Scientist: How does the starting design, a 64-residue minibinder, sit on the bacterial 16S rRNA methyltransferase RsmD?

Target: MGTIQIVSGELRGRSVQTPGEETTRPLLSRLRKTLADILRPRLPGAAVLDLFGGSGAIAFELLSNGASSAEIIELHPLAAALVHSNAERLGLQARVHVHCGDALRMIARLAENGRRFDIIVVAPPYGQSLQQQALTALAPAGLLNANGIIIVQRDKREPPAEPAPPLQLVRTRRYGRTVFEFFSACALASPE

Starting binder: SIIERFAEVFMQALEQMGSLKEKRNFVDRQLSHYREKAREDPADRGLYLRFIAVLEEAKRKLNQ

A model of the two together, with the target as the first chain:
């Protein structure tokens, strides 16, 4: 069992309990802040889906920076129980909903229930092709709000995920060994 | 307690599954995971053994 900290926003400095060291690679605290900074124009009021929640650290960082709600999917019951307990300790219990189960099954259920999100995070354990499987399931699911975005985290040594229509890669950011790939359902890449 | 929260979360997950095969696969996946955690983390091994006990009881009930 371990602890990490929220590093930006309203909850900066607050602790998040984790299931400890495992085969999953938790996002480094600097990279969580960087991701929140990149997403900042989208965060006020955003509905977040975190498909491979782990300790919930990414979702808690986004909520700390203005997101309104997070649905967090975690396969393993201890990790899901810790997400629930962390949300309670942080005063976020009304805004965080954790689902224990397989991410691909939960995509289908959320779609059947008409759920929609502004930000979908795909940060699975490395080396299991889960990034590609999630993108493949997300493509027909209709889970994105207008102008919504999917963020895939991978190790630089893993193959880039290939989106199926209507999803398109719109941005890539590299930070050492970590790569963030951004996908939208719109054909438009931001001209910025 | 964390054991009680674990059991509640796990049982709620099972309840959402549609088939006995899916439930059995899920329990086996969790047993594999926490048995590995118990080997990797001797300091928390006692805690993981309690999670394993919850999962083994559920498996026995699924197999009746």
């Amino acid at each position: 069992m371990g602890t990490i900290q929220i590093v930006s926003g309203e909850l900066r400095g607050r602790s998040v309990q984790t299931p400890g060291e495992e085969t999953t690679r938790p996002l480094l605290s600097r990279l969580r802040k960087t991701l929140a900074d990149i997403l900042r124009p989208r965060l006020p009021g955003a509905a977040v889906l975190d498909l491979f929640g782990g300790s919930g650290a990414i979702a808690f960082e986004l909520l700390s920076n203005g997101a309104s709600s997070a649905e967090i999917i975690e396969l393993h019951p201890l990790a899901a129980a810790l997400v629930h307990s962390n949300a309670e300790r942080l005063g976020l219990q009304a805004r965080v909903h954790v689902h224990c189960g397989d991410a691909l099954r939960m995509i289908a259920r959320l779609a059947e229930n008409g759920r929609r999100f502004d930000i979908i995070v795909v940060a699975p354990p490395y080396g299991q092709s889960l990034q590609q499987q999630a993108l493949t399931a997300l493509a027909p699911a209709g889970l994105l709000n207008a102008n919504g975005i999917i963020i895939v985290q991978r190790d630089k040594r893993e193959p880039p995920a290939e989106p199926a229509p209507p999803l398109q890669l719109v941005r890539t950011r590299r930070y050492g060994r970590t790569v963030f790939e951004f996908f939208s359902a719109c054909a438009l890449a931001s001209p910025e | 307690s964390i054991i009680e929260r674990f059991a509640e979360v796990f049982m709620q997950a099972l309840e959402q599954m549609g088939s006995l095969k899916e439930k059995r696969n899920f329990v086996d996946r969790q047993l594999s995971h926490y048995r590995e955690k118990a080997r990797e983390d001797p300091a928390d091994r006692g805690l993981y053994l309690r999670f394993i006990a919850v999962l083994e009881e559920a498996k026995r009930k699924l197999n009746q």

Colleague: The complexes are modelled, so every structure and binding outcome is a prediction, not a measurement. The binder has three helices. Its Ile2, Phe6, Phe10, Tyr34 and Phe51 gather around target Pro77 and Leu78, beside hydrogen bonds from binder Gln30. Farther out, binder Arg5, Glu22 and Arg29 form salt bridges with target Glu88, Arg105 and Asp102, respectively. This is our initial reference.

Scientist: What happens with tryptophan in place of Ile2, histidine in place of Arg5 and asparagine in place of Glu40 in the binder?

Colleague: Ile2 rests against target Leu78 and Leu82, Arg5 meets target Ala81, His84 and Glu88, and Glu40 has no lasting contact. The design is predicted to bind far worse and cannot be placed reliably. Tryptophan may be too bulky here, but its effect isn't isolated.

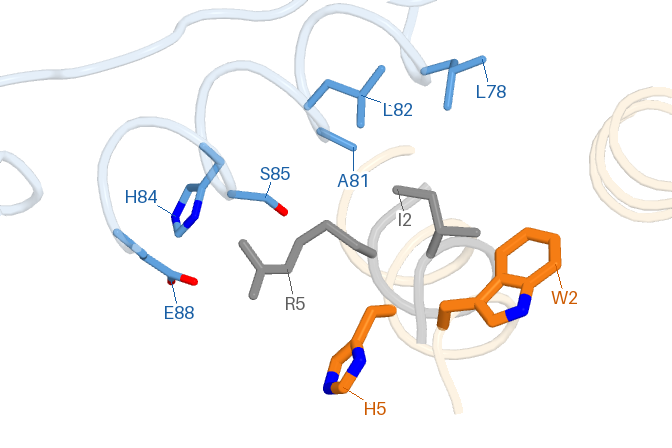
Tryptophan in place of Ile2 and histidine in place of Arg5, overlaid on the reference pose, with old side chains gray, new ones orange and target residues, including Leu78 and Glu88, blue. Throughout, dashed lines are the polar contacts of just the one model drawn; the text counts only contacts that most of the models share.

Scientist: And phenylalanine in place of Ile2, lysine in place of Arg5 and proline in place of Gln16?

Colleague: Ile2 and Arg5 have the contacts just described, and Gln16 hydrogen-bonds to target Arg109. Predicted affinity decreases sharply, with no dependable pose. Proline lacks the backbone hydrogen that helices use and may distort the first helix, though the other replacements could contribute.

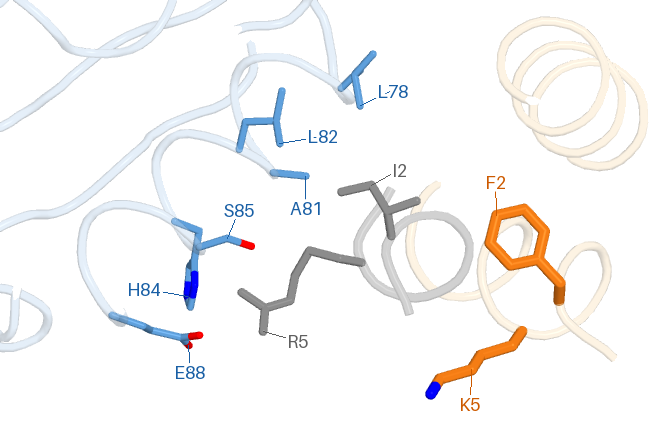
Lysine in place of Arg5 and phenylalanine in place of Ile2, overlaid on the reference pose near target Leu82 and Glu88.

Scientist: What about lysine in place of Arg5, isoleucine in place of Phe6 and lysine in place of Ala13?

Colleague: Arg5 pairs with target Glu88, Phe6 covers target Pro77 and Leu78, and Ala13 touches target Cys100. By the model, this design is much less likely to bind, and its position is uncertain. Losing an aromatic ring or crowding a charge into alanine's space could explain that.

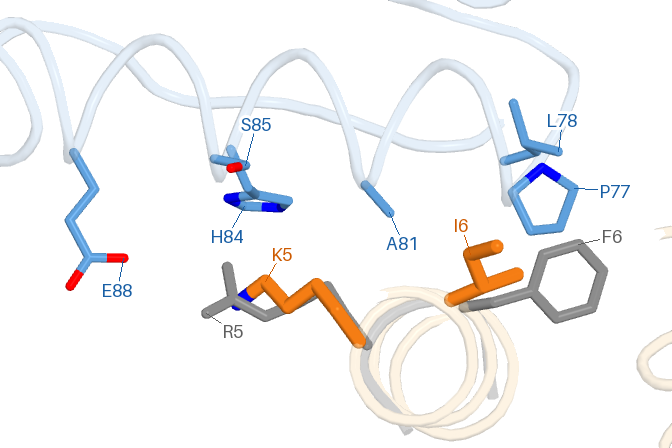
Lysine in place of Arg5 and isoleucine in place of Phe6, with target Pro77, Leu78 and Glu88.

Scientist: What does serine in place of Asp41 do?

Colleague: Asp41, in a binder loop, only grazes target Met1. The modelled interface improves greatly, and this design becomes the reference. Ser41 makes no persistent target contact, so contacts don't explain the gain. Perhaps serine suits the loop's shape, or removing the charge helps.

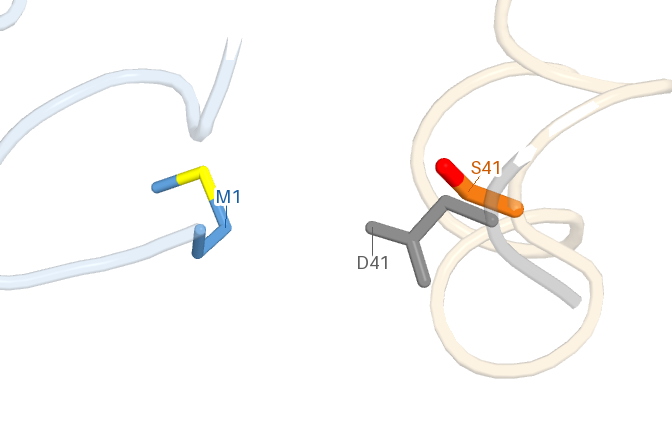
Serine in place of Asp41, with target Met1.

Scientist: Keeping Ser41, how does tyrosine in place of Gln30 fare?

Colleague: Gln30, on the second helix, hydrogen-bonds to target His76 and the Leu75 backbone, and lies against Pro77. The replacement is predicted to impair binding severely. Tyrosine keeps those bonds and binder Phe26 reaches Pro77, but binder Arg29 loses target Leu75 and Asp102, and binder His33 loses His76. The larger ring probably displaces its neighbours.

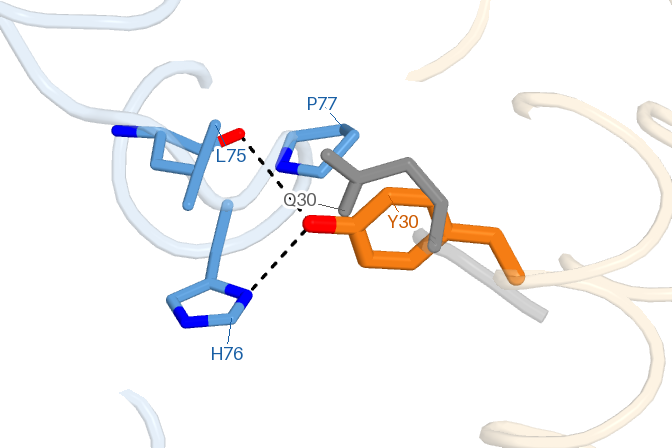
Tyrosine in place of Gln30, with target Leu75, His76 and Pro77.

Scientist: Suppose we have methionine in place of Ala13, methionine in place of His33 and aspartate in place of Tyr48?

Colleague: Ala13 meets target Cys100, His33 leans on target His76, and Tyr48 hydrogen-bonds to the backbone of target Pro19. Predicted affinity decreases steeply. With all three helices altered and no trustworthy pose, the cause stays open.

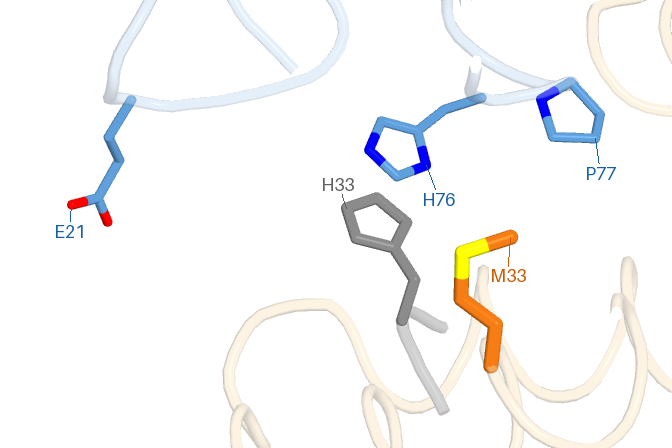
Methionine in place of His33, with target Glu21, His76 and Pro77.

Scientist: How about leucine in place of Gln30, tyrosine in place of His33 and asparagine in place of Lys37?

Colleague: Gln30 bonds to target Leu75 and His76, His33 touches His76, and Lys37 has no stable partner in this reference. The design is predicted to bind much worse and has no reliable placement. Leucine cannot make glutamine's side-chain hydrogen bonds, which may contribute.

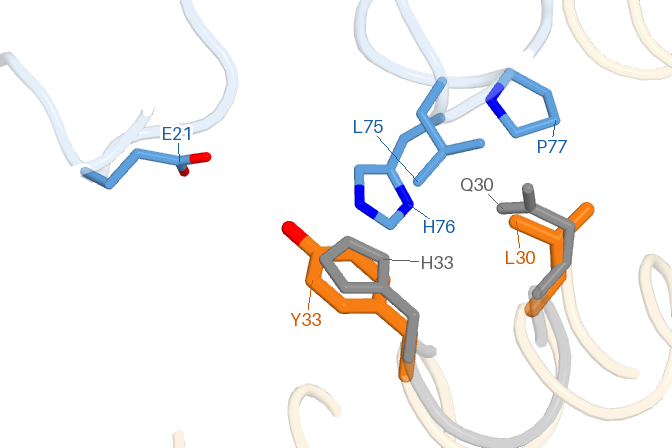
Leucine in place of Gln30 and tyrosine in place of His33, with target Leu75 and His76.

Scientist: And lysine in place of Arg5, glutamate in place of Gln16 and tyrosine in place of His33?

Colleague: Arg5 contacts target Ala81, His84 and Glu88, Gln16 touches and hydrogen-bonds to target Arg109, and His33 meets target His76. Predicted affinity increases, so all three replacements join Ser41 in the reference. Lys5 and Tyr33 keep their predecessors' partners, while Glu16 forms a salt bridge with Arg109. That charge pairing is a plausible reason, although no replacement can be credited alone.

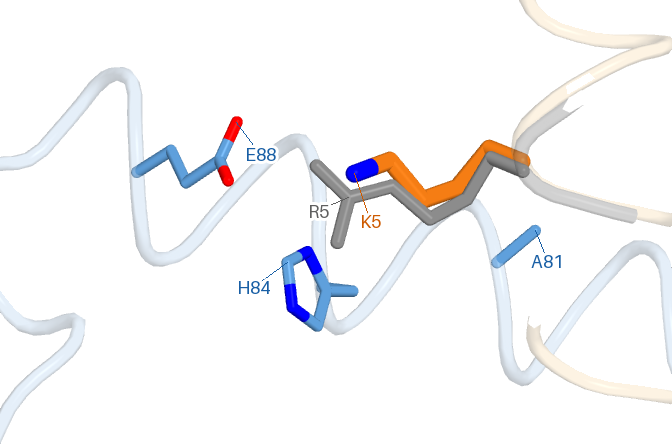
Lysine in place of Arg5, with target Ala81, His84 and Glu88.

Scientist: From there, what comes of glutamine in place of Lys23, methionine in place of Lys37 and lysine in place of Phe51?

Colleague: Lys23 has no regular target contact, Lys37 brushes target Glu21, and Phe51, on the third helix, sits against target Leu78. Binding becomes far less likely, by the model, and the pose is unresolved. A charge beside hydrophobic Leu78 may be costly.

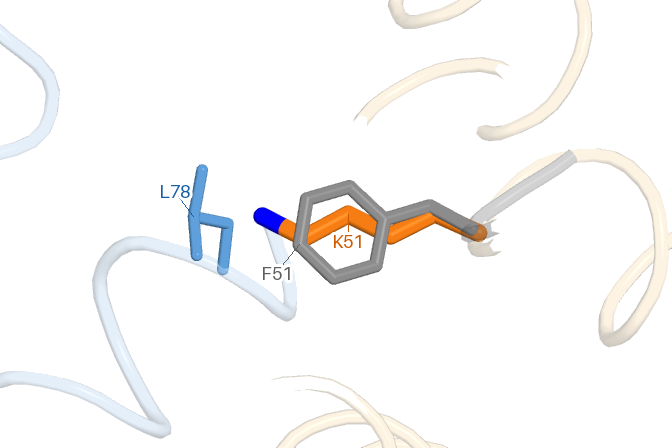
Lysine in place of Phe51, overlaid on the reference pose beside target Leu78.

Scientist: What about aspartate in place of Glu16, leucine in place of Arg29 and alanine in place of Gln30?

Colleague: Glu16 pairs with target Arg109, Arg29 meets target Leu75 and Asp102, and Gln30 bonds to target Leu75 and His76. The modelled interface deteriorates. Asp16 keeps the salt bridge, but Leu29 only skims Leu75, as Ala30 does target Pro77. The lost polar contacts probably outweigh new packing by binder Phe26 against target Cys100 and Gly101.

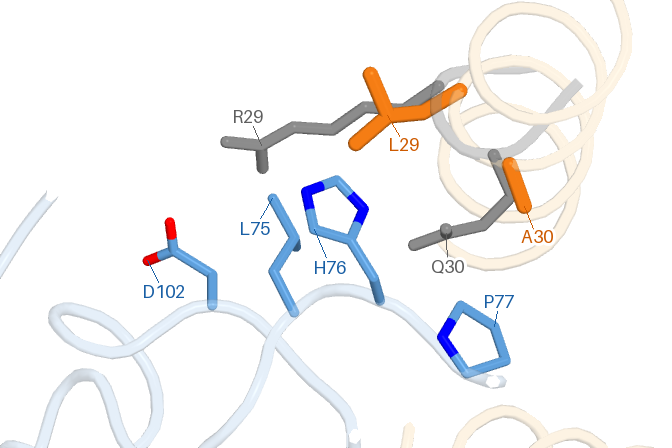
Alanine in place of Gln30 and leucine in place of Arg29, with target Leu75, His76 and Asp102.

Scientist: Take phenylalanine in place of Tyr34, valine in place of Asp44 and tryptophan in place of Tyr48. What follows?

Colleague: Tyr34 covers target Pro77 and Leu78 and hydrogen-bonds to the Leu78 backbone. Asp44 grazes target Met1, and Tyr48 grazes target Pro19 and Leu78. The combination is predicted to impair binding greatly. Phe34 and Trp48 touch Leu78, while Val44 has no consistent partner. Binder Ile2 loses Leu78 and binder Arg29 disengages, though binder Phe26 and Lys37 gain contacts. Without Tyr34's hydroxyl the backbone bond is gone, which may let the binder shift.

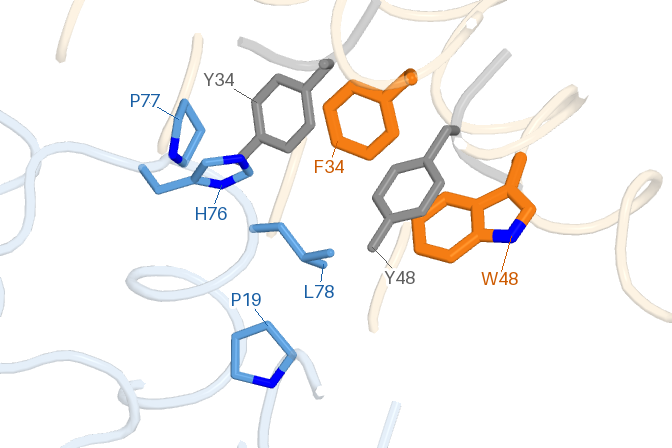
Phenylalanine in place of Tyr34 and tryptophan in place of Tyr48, with target Pro19, Pro77 and Leu78.

Scientist: And lysine in place of Arg29, glutamate in place of Gln30 and arginine in place of Tyr48?

Colleague: Arg29 reaches target Leu75 and Asp102, Gln30 spans target Leu75 to Pro77, and Tyr48 lightly touches target Pro19 and Leu78. There is a large decrease in predicted affinity. Lys29 loses its hold, Arg48 stays marginal, and binder Tyr34 leaves Pro77. Glu30 still bonds to target His76 but not to the Leu75 backbone, probably because charged glutamate cannot donate a hydrogen bond.

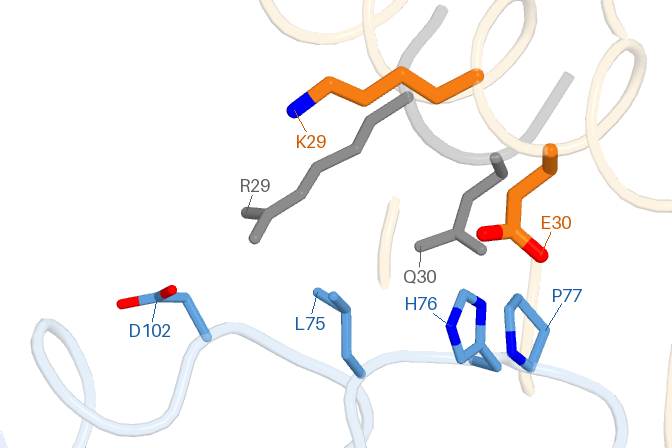
Glutamate in place of Gln30 and lysine in place of Arg29, with target Leu75, His76 and Asp102.

Scientist: What does leucine in place of Asp44 do?

Colleague: This loop residue just reaches target Met1. Predicted affinity stays about level, and the reference keeps Asp44. Leucine touches Met1 just as lightly, which suggests that its greasier side chain has little surface to exploit.

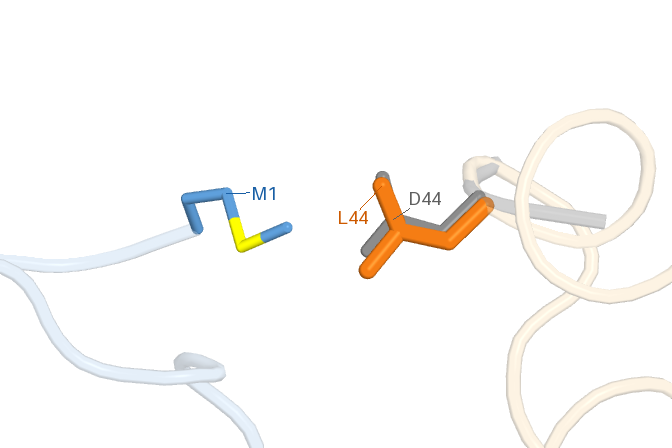
Leucine in place of Asp44, with target Met1.

Scientist: How about lysine in place of Val9, histidine in place of Tyr33 and leucine in place of Phe51?

Colleague: Val9 sits against target Ala81 and Cys100, Tyr33 against target His76, and Phe51 against target Leu78. The design is predicted to bind about equally well, so the reference stands. His33 and Leu51 keep those partners. Lys9 leaves Cys100 and lies along target Pro77, Ala80, Ala81 and His84, where its long carbon chain may compensate. Binder Glu16 also gains a backbone hydrogen bond with target Arg105.

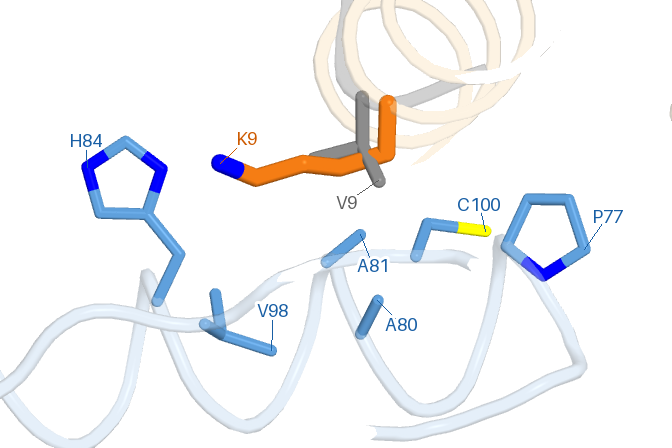
Lysine in place of Val9, with target Pro77, Ala81, His84 and Cys100.

Scientist: What happens with leucine in place of Phe6, aspartate in place of Glu16 and tyrosine in place of Phe51?

Colleague: Phe6 covers target Pro77 and Leu78, Glu16 pairs with target Arg109, and Phe51 meets Leu78. The modelled interface deteriorates markedly. Leu6 and Tyr51 retain the same partners, but Asp16 trades the salt bridge for a backbone hydrogen bond, and binder Ile2 loses Leu78. Looser packing and the lost charge pair may both matter.

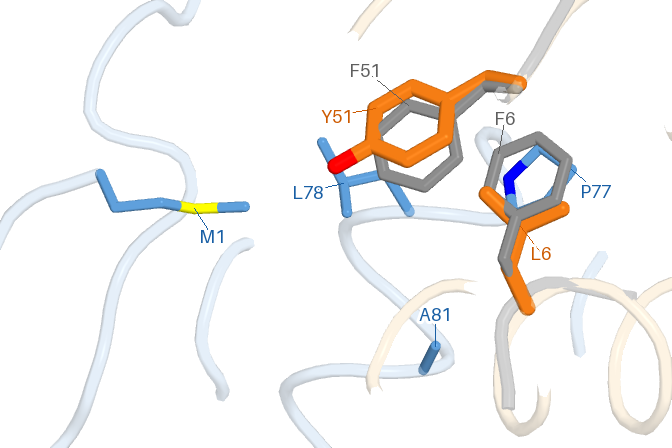
Leucine in place of Phe6 and tyrosine in place of Phe51, with target Pro77 and Leu78.

Scientist: And isoleucine in place of Lys5, glutamine in place of Arg29 and alanine in place of Phe51?

Colleague: Lys5 and Arg29 form salt bridges with target Glu88 and Asp102, and Phe51 touches target Leu78. Predicted affinity hardly changes, and the reference stays. Those bridges vanish, though Ile5 still meets target Ala81 and His84, and Gln29 target Leu75. Ala51 falls short of the target, but binder Leu47 and Tyr48 settle against Leu78, possibly making up for it.

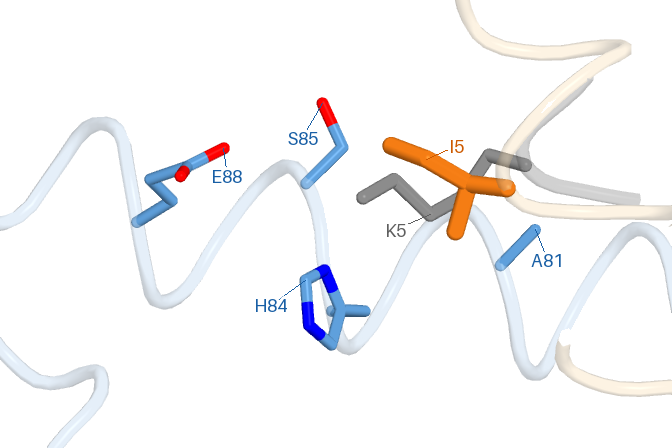
Isoleucine in place of Lys5, with target Ala81, His84 and Glu88.

Scientist: What about leucine in place of Lys5, phenylalanine in place of Tyr34 and phenylalanine in place of Tyr48?

Colleague: Lys5 contacts target Ala81, His84 and Glu88, Tyr34 bonds to the backbone of target Leu78, and Tyr48 skims target Pro19 and Leu78. By the model, this design is far less likely to bind, and no convincing pose emerges. Losing Tyr34's hydroxyl is again a suspect, but remains entangled with other changes.

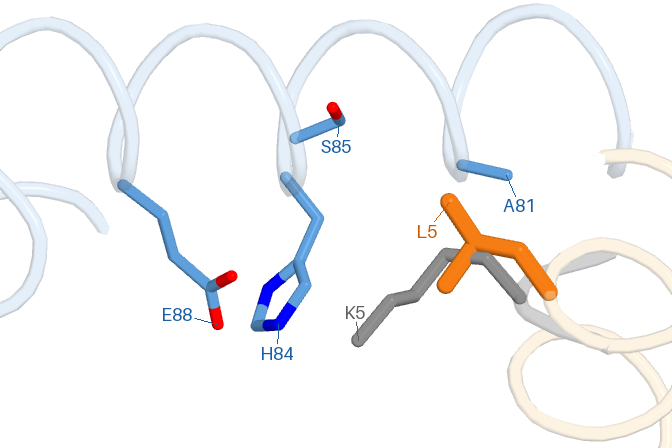
Leucine in place of Lys5, with target Ala81, His84 and Glu88.

Scientist: How does leucine in place of Val9 fare?

Colleague: Val9 touches target Ala81 and Cys100. The design is predicted to bind worse. Leu9 keeps Ala81 and gains target Ala80 but loses Cys100. That loss alone is an incomplete explanation, since the Lys9 design tolerates it. Leucine may lack lysine's compensating reach, or that design's other replacements may help.

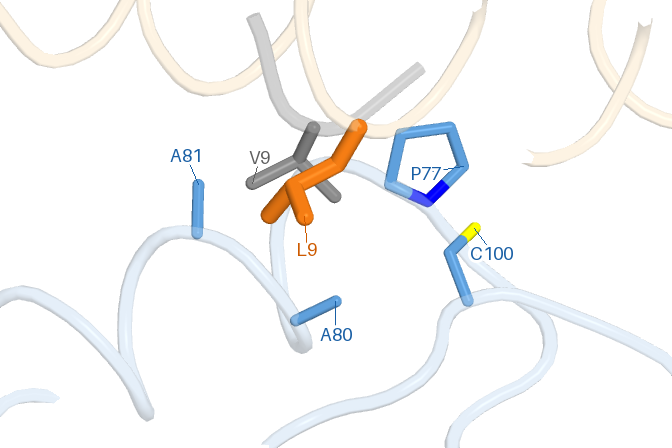
Leucine in place of Val9, with target Ala80, Ala81 and Cys100.

Scientist: Which design is best overall?

Colleague: The one with lysine in place of Arg5, glutamate in place of Gln16, tyrosine in place of His33 and serine in place of Asp41. It is predicted to bind far better than the start, with a confidently modelled interface.

Final binder: SIIEKFAEVFMQALEEMGSLKEKRNFVDRQLSYYREKARESPADRGLYLRFIAVLEEAKRKLNQ

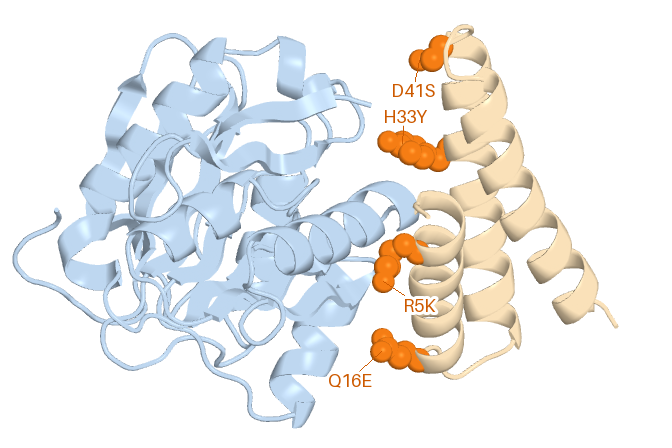
The final complex, with the target pale blue, the binder pale orange and side chains that differ from the start as orange spheres.

Scientist: So what does this target want from a binder?

Colleague: The predictions favor hydrophobic cover for target Pro77 and Leu78, supplied by binder Ile2, Phe6, Phe10, Tyr34 and Phe51, with compact Val9 and Ala13 against target Cys100. They favor glutamine at binder position 30 and tyrosine at 34, both able to hydrogen-bond to the target backbone. Every design replacing either is predicted to bind worse, although only position 30 is changed alone.

Around that centre, the favored design sets binder Glu16 and Glu22 opposite target Arg109 and Arg105, a ring at 33 against target His76, and serine at loop position 41. The salt bridges from binder positions 5 and 29 look dispensable in one combination, and position 51 can accept smaller nonpolar residues alongside other changes.

The predictions argue directly against tyrosine at binder position 30 and leucine at 9. More tentatively, because these come in groups, they discourage aromatic bulk at 2, losing the ring at 6, long side chains at 13, proline at 16, removing the hydroxyl at 34, and charged or polar groups at 51.